The site on this lipocalin-like domain-containing protein from Flavobacteriaceae posed a problem of mixed chemistry. One loop offered two aromatic rings and a lysine, with an aspartate nearby, while a neighbouring turn offered a valine and two glycines. A binder had to cover nonpolar surface while leaving charged groups and exposed backbone with partners or water. All structures and binding outcomes described here were computational estimates, and none was measured.

The target sequence was: MRKIFIVSLLLALVTSCKPTIDTKSQVGLKGNWKITNVSYPGAEYFKATSFQIADSKCFIGSTWSFVSNNNKGTMALTQCTDFQSDIVWSITPEKEFTLKFIGEDAKARKVTQGYRMRVANQSANSFQLIDKINVGGNTADIVYQFERTN

The starting design, a 67-residue helical minibinder, was: DLLKIEIKETAKFIDAYIKENKDKLEKGKLKVLEMIFKYLKNDPDKVKRKDLEQDIYFVESVVAENQ

Predicted structure:
Amino acid sequence: MRKIFIVSLLLALVTSCKPTIDTKSQVGLKGNWKITNVSYPGAEYFKATSFQIADSKCFIGSTWSFVSNNNKGTMALTQCTDFQSDIVWSITPEKEFTLKFIGEDAKARKVTQGYRMRVANQSANSFQLIDKINVGGNTADIVYQFERTN
Amino acid sequence: DLLKIEIKETAKFIDAYIKENKDKLEKGKLKVLEMIFKYLKNDPDKVKRKDLEQDIYFVESVVAENQ
């Protein structure tokens, strides 16, 4: 093999890093969704805020749109407070959903950080995002149930 | 520091609130308040600001419901 060919092959190997996103899972989320339920399995007395925006239950009925080919989207609350935002999102190979709010309402509330949640029970028409909350030193799951809309 | 002051004041508020209101509190809510109090009292060095903010949110929600 020529030295030029070997060097080109080595450069291709270096640039062939492991994927940072799960393309199939992300294509599966493409489209429009609604959160139909927010729950605390085994910890129903818990009450917490989500994403520094509002009470977690305020997200019931919220509308979400995901564009899989550019990792963009939108969301809007339908109760409690007027909040809507453009979002950036991804799903990692480890099935982590990453989320950042980038719209003007998020800026006004100083929601500038990213969030990581687990994707669970993904199908054509439903999926869950699962986060962990800490109340009094105890960890509980918060489950956001997403259902596809037309 | 400011976080440790807030932890101490929050624990103090919860203790007083339980003593004044335990007969009016739902058992599940009372149990969570007691859990938060014990945690803030016994393990203050483990408490992160984010965790304290959620604990305060829970306490404020119980106070609002009980009025």

Its second and third helices faced the site, and it served as the current lead when the trials began.

The first trial made Val32Arg in the binder's second helix, where the valine had rested against target Phe46. The variant was inferior by the score. Arg32 touched target Phe46 and Val135 and hydrogen-bonded to the backbone of Tyr45, but binder Glu26 lost target Tyr45 and binder Ile36 lost target Gly136. A long, charged side chain probably fitted this nonpolar patch less comfortably than a compact one.

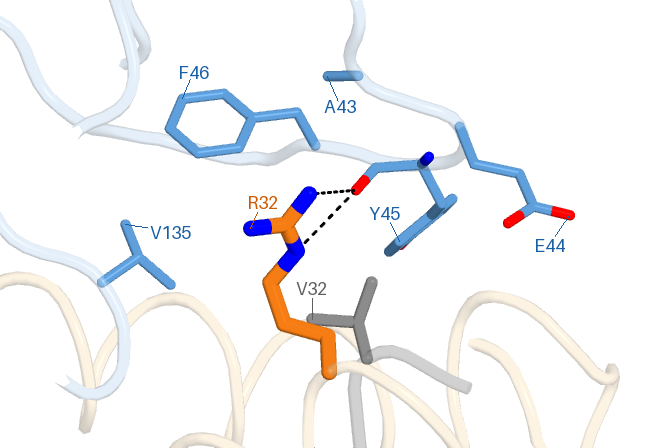
Val32Arg is shown with target Ala43, Glu44, Tyr45, Phe46 and Val135, with the old side chain gray, the new one orange and target residues blue. Dashes in these pictures mark polar contacts in a single prediction; the text goes by what most predictions agree on, which may be fewer bonds.

The second trial combined Glu26Ser + Val62Tyr. Glu26, in a binder loop, had lain against target Tyr45, whereas Val62, in the third helix, had no steady contact. By the score, the pair was far inferior. Tyr62 hydrogen-bonded to the backbone of target Tyr45, but Ser26 made no lasting contact and binder Gln54 lost a hydrogen bond to target Thr49. Those losses may have outweighed the new bond.

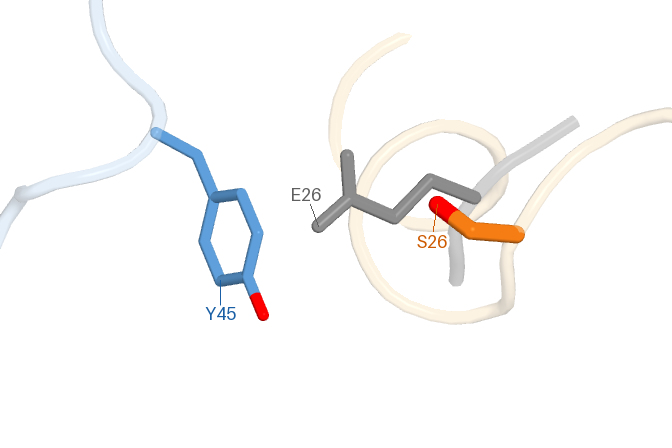
Glu26Ser is shown with target Tyr45.

The third trial applied Val62Tyr alone, again replacing a valine with no stable partner. It proved inferior to the current lead. The tyrosine did not settle on the target either, so the contacts offered no explanation. The larger loss in the preceding pair suggested that Glu26Ser had been costly there.

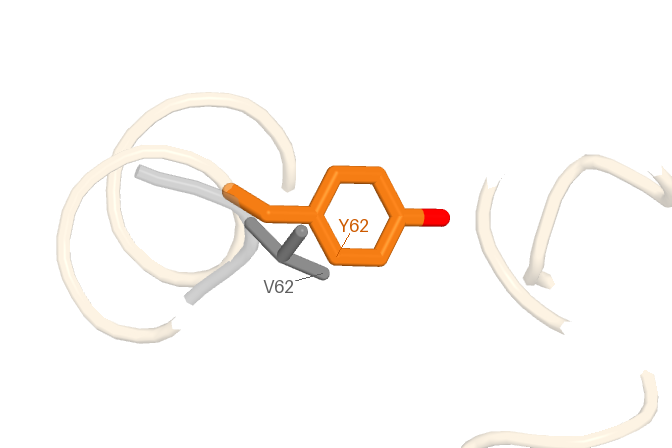
Val62Tyr is shown, with no target residue close enough to be drawn.

In the fourth trial, Asp43Glu + Asp51Gln changed a binder loop residue away from the interface and a third-helix residue touching target Asn134. The score rated this variant inferior. Gln51 kept that contact and Glu43 made none. Removal of the charge at position 51 might have mattered, but neither mutation was tested separately.

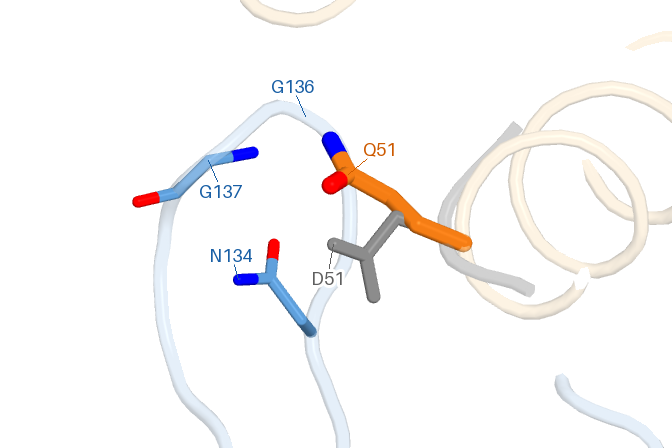
Asp51Gln is shown with target Asn134, Gly136 and Gly137.

The fifth trial paired Glu20Lys, in the first helix, with Val62Tyr; neither original residue engaged the target consistently. The result was inferior by the score. Both replacements also lacked steady contacts, and the outcome resembled that of Val62Tyr alone.

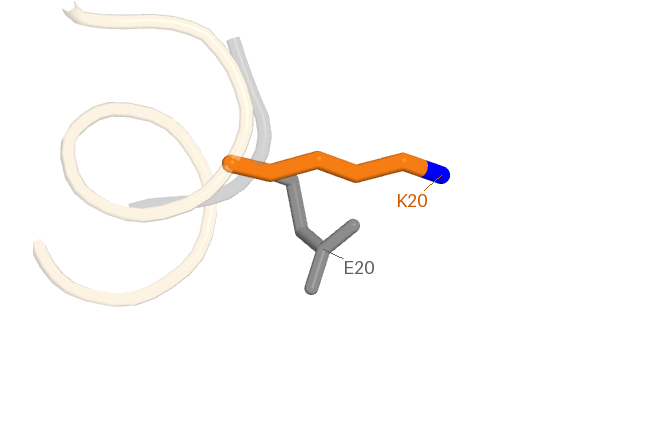
Glu20Lys is shown, with no target residue near enough to appear.

The sixth trial, Glu26Leu + Lys29Arg, altered two binder residues beside target Tyr45. Glu26 had packed against it, and Lys29, in the second helix, had only grazed it. This design was far inferior by the score. No reliable binding arrangement was predicted, so new contacts could not be assigned, nor the loss traced to either mutation.

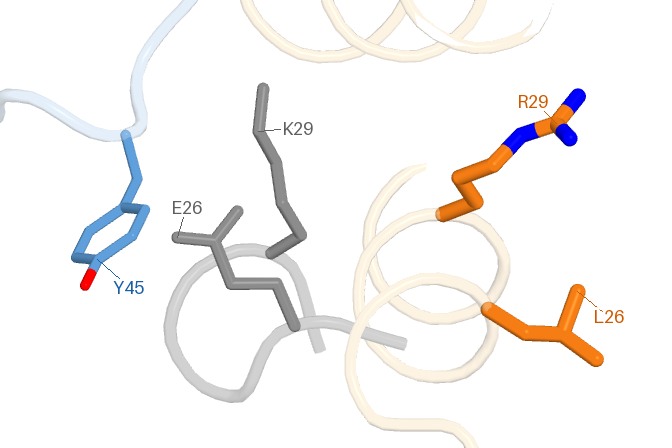
Glu26Leu + Lys29Arg is shown with target Tyr45, the variant laid onto the earlier design's pose.

The seventh trial isolated Glu20Lys, at a position with no regular target contact. The score was essentially unchanged. Lys20 likewise stayed clear of the target, which suggested that this position tolerated either charge and that Val62Tyr accounted for the loss in the fifth trial.

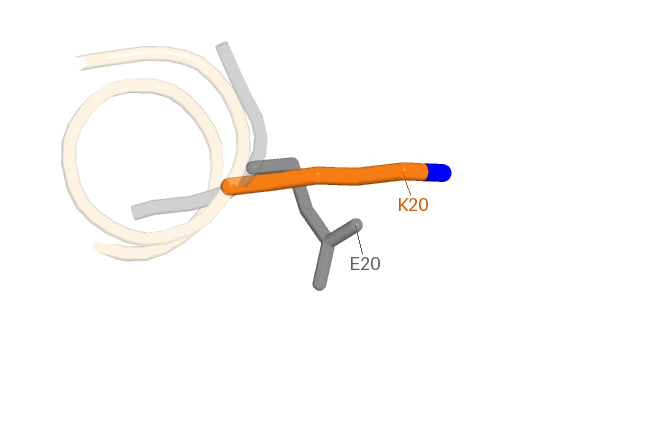
Glu20Lys is shown, with no target residue within drawing range.

The eighth trial introduced Asp51Glu + Phe58Asp in the third helix, where Asp51 had touched target Asn134 and Phe58 had leaned on target Lys47. The score placed it far below the current lead, and the prediction gave no dependable pose. A carboxylate at position 58 would be expensive to bury among the nearby nonpolar groups, a plausible cause, although Asp51Glu could have contributed.

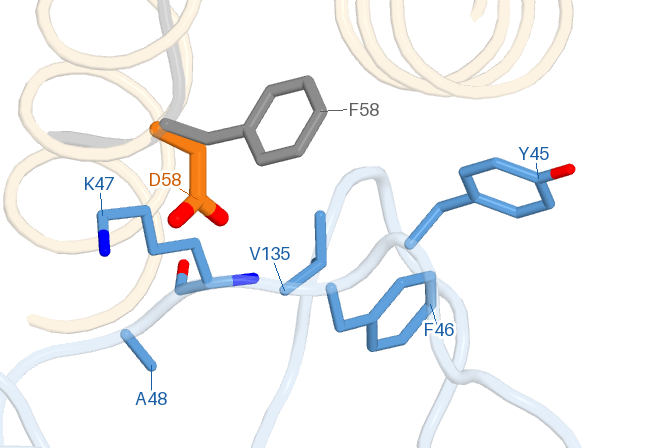
Phe58Asp is shown with target Tyr45, Phe46, Lys47, Ala48 and Val135, the variant laid onto the earlier design's pose.

The ninth trial joined Glu26Ser + Phe58Val, replacing residues that had contacted target Tyr45 and Lys47, respectively. This variant was superior by the score and became the current lead. Ser26 only brushed Tyr45, while Val58 lay against target Val135. Binder Met35 also reached Val135, and binder Val32 reached Tyr45. Binder Gln54 exchanged its hydrogen bonds to target Thr49 for one to the backbone of Lys47, and binder Asp51 left target Asn134. A smaller hydrophobic residue at 58 may have let the helices reseat around Val135, though Phe58Val was never tested alone.

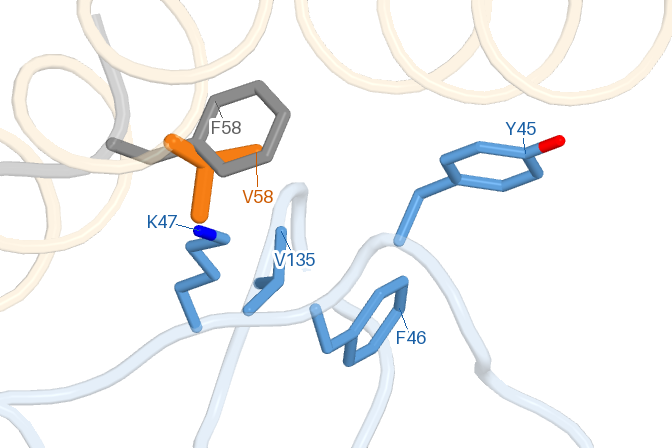
Phe58Val is shown with target Tyr45, Phe46, Lys47 and Val135.

The tenth trial made Ser61Glu in the third helix, where the serine had touched target Lys47. It was about equal by the score and was not kept. Glu61 formed a salt bridge with Lys47 but also approached the like charge of target Asp55, and binder Val32 and Met35 lost target Phe46. Gains and losses appeared to cancel.

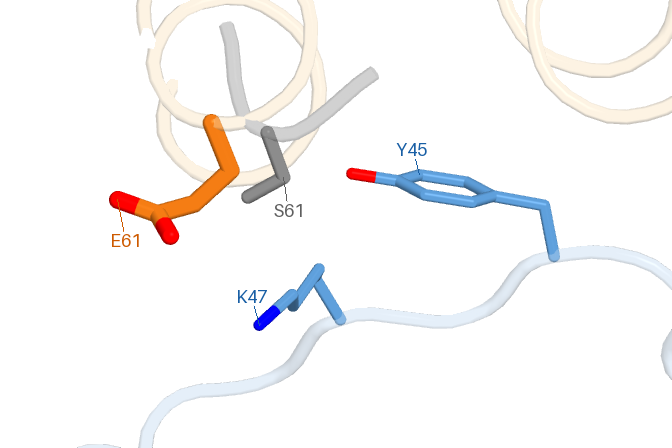
Ser61Glu is shown with target Tyr45 and Lys47.

In the eleventh trial, Tyr57Lys replaced a third-helix ring that had covered target Lys47 and Ala48 and hydrogen-bonded to target Asp55. By the score, the variant was far inferior. Lys57 made only a hydrogen bond to target Thr49, with no salt bridge to the aspartate. A flexible cation evidently could not stand in for a flat surface tipped with a hydroxyl.

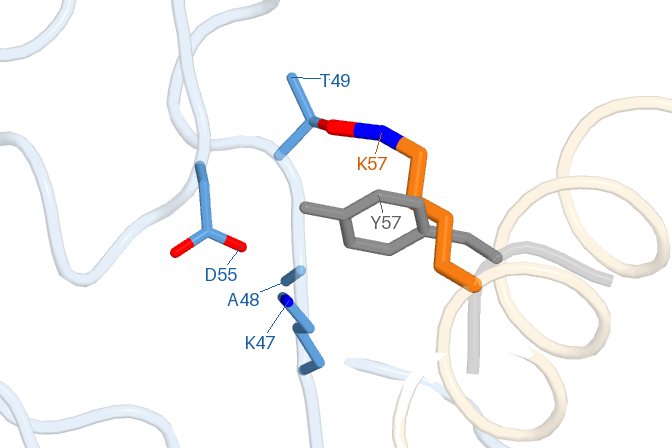
Tyr57Lys is shown with target Lys47, Ala48, Thr49 and Asp55.

The twelfth trial combined Lys29Phe + Tyr39Phe in the second helix. Lys29 now rested on target Tyr45, and Tyr39 lay over target Gly136 and Gly137. The pair was inferior by the score. Phe39 still covered the glycines, but Phe29 held no steady contact. The lost packing at 29 was the visible change, although the missing hydroxyl at 39 could also have mattered.

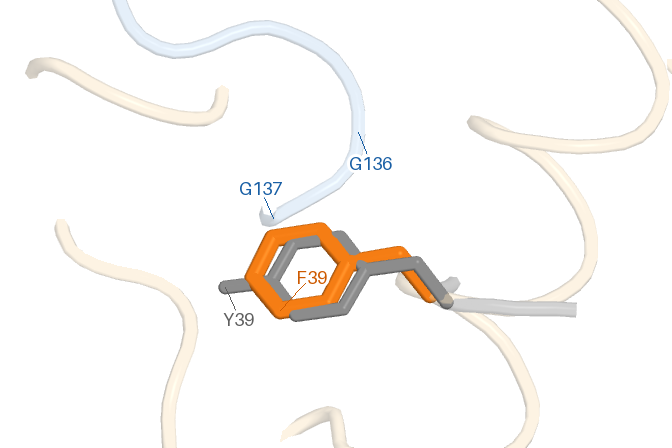
Tyr39Phe is shown with target Gly136 and Gly137.

The thirteenth trial was Ser26Gln + Tyr57Leu. Ser26 had skimmed target Tyr45, while Tyr57 had engaged target Lys47, Ala48 and Asp55. A far inferior score followed. Gln26 found no stable partner, and Leu57 scarcely reached target Thr49. Together with Tyr57Lys, this suggested that hydrophobicity alone could not replace the tyrosine, with the caveat that position 26 had also changed.

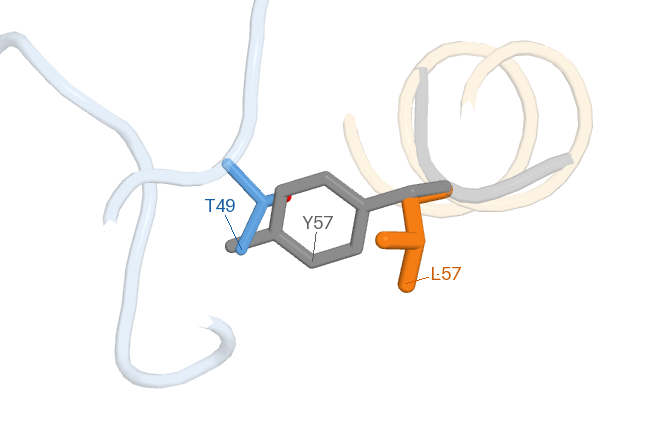
Tyr57Leu is shown with target Thr49, the old binder laid onto the new pose.

The fourteenth trial reversed a charge in the second helix with Lys27Glu; the lysine had made no sustained target contact. The score judged the variant superior, and it became the current lead. Glu27 sat near the like-charged target Glu44, binder Gln54 gained target Ile133, and binder Val32 and Met35 lost target Phe46. These contacts did not explain the improvement.

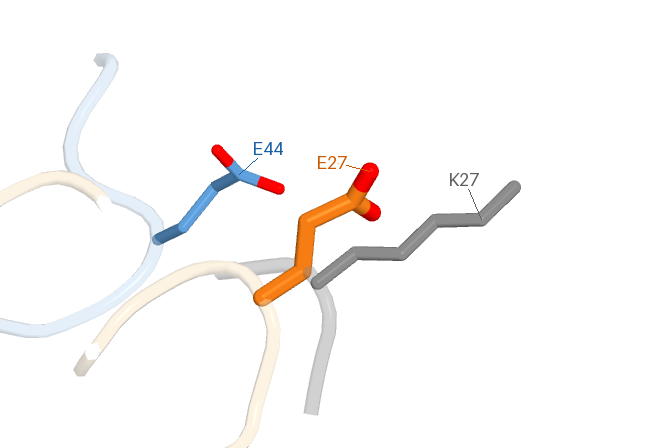
Lys27Glu is shown with target Glu44.

The fifteenth trial made Glu60Asp + Val62Tyr in the third helix. Glu60 had no steady contact, while Val62 by now touched target Tyr45. Superior by the score, this design took over as the current lead. Asp60 remained off the target, but Tyr62 packed against target Tyr45 and Lys47 and hydrogen-bonded to the Tyr45 backbone. Binder Val32 and Met35 regained target Phe46, and binder Glu27 no longer sat close to target Glu44. The earlier adopted mutations may have positioned residue 62 to use a larger ring, which would reconcile this result with the previous Val62Tyr trials, but a contribution from Glu60Asp could not be excluded.

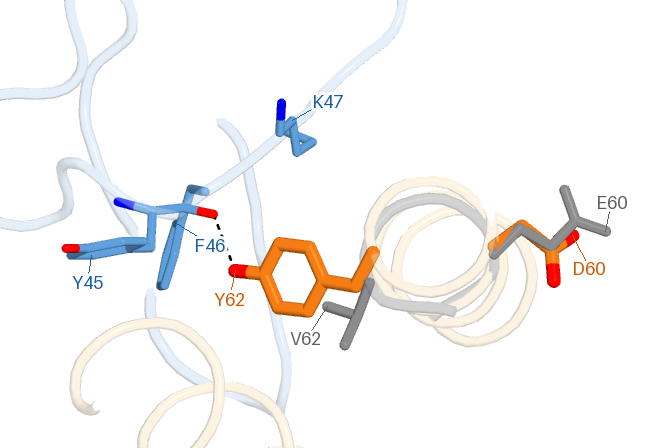
Glu60Asp + Val62Tyr is shown with target Tyr45, Phe46 and Lys47.

The sixteenth trial introduced Asp55Asn + Ser61Gly in the third helix. Binder Asp55 had hydrogen-bonded to the backbone of target Gly136, and Ser61 had contacted target Lys47. The outcome was far inferior by the score. Asn55 kept the bond, whereas Gly61 hardly met the lysine. A neutral amide is generally a weaker acceptor than a carboxylate, and glycine destabilizes helices, so either mutation could have been responsible.

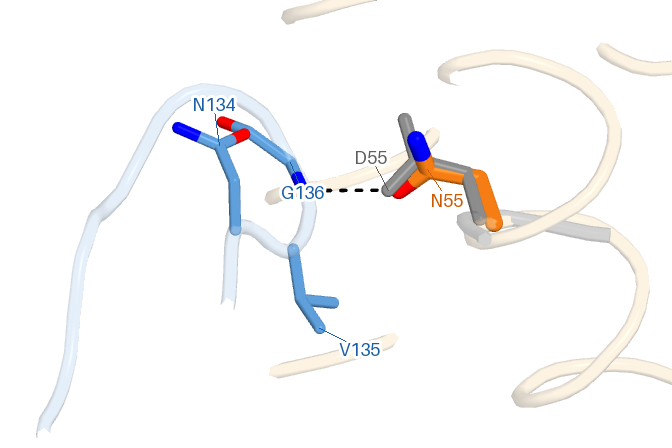
Binder Asp55Asn is shown with target Asn134, Val135 and Gly136.

The best design was therefore that of the fifteenth trial, carrying Glu26Ser + Lys27Glu + Phe58Val + Glu60Asp + Val62Tyr. It was far superior to the start by the score, and its interface was predicted with confidence.

Its sequence was: DLLKIEIKETAKFIDAYIKENKDKLSEGKLKVLEMIFKYLKNDPDKVKRKDLEQDIYVVDSYVAENQ

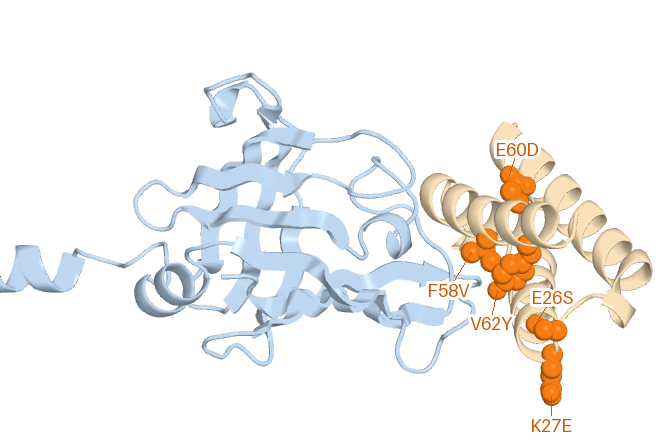
The whole final complex is shown with the target pale blue, the binder pale orange and side chains differing from the start as orange spheres.

The predictions favored nonpolar side chains at binder positions 32, 35, 36 and 58 over target Phe46 and Val135, with compact valines at 32 and 58, and an aromatic ring at 39 over the glycines. Binder Tyr57 had the clearest support, pairing packing on target Lys47 and Ala48 with a hydrogen bond to target Asp55. Binder Gln54 and Asp55 supplied polar partners for the target backbone, as did Tyr62, which was favored only in the later background. Binder Lys29 rested on target Tyr45, while binder Ser61 and a salt bridge from Glu65 attended target Lys47. The predictions disfavored charge at 32 or 58, loss of the tyrosine at 57, and neutralizing 55 while placing glycine at 61, although several of these lessons rested on paired mutations.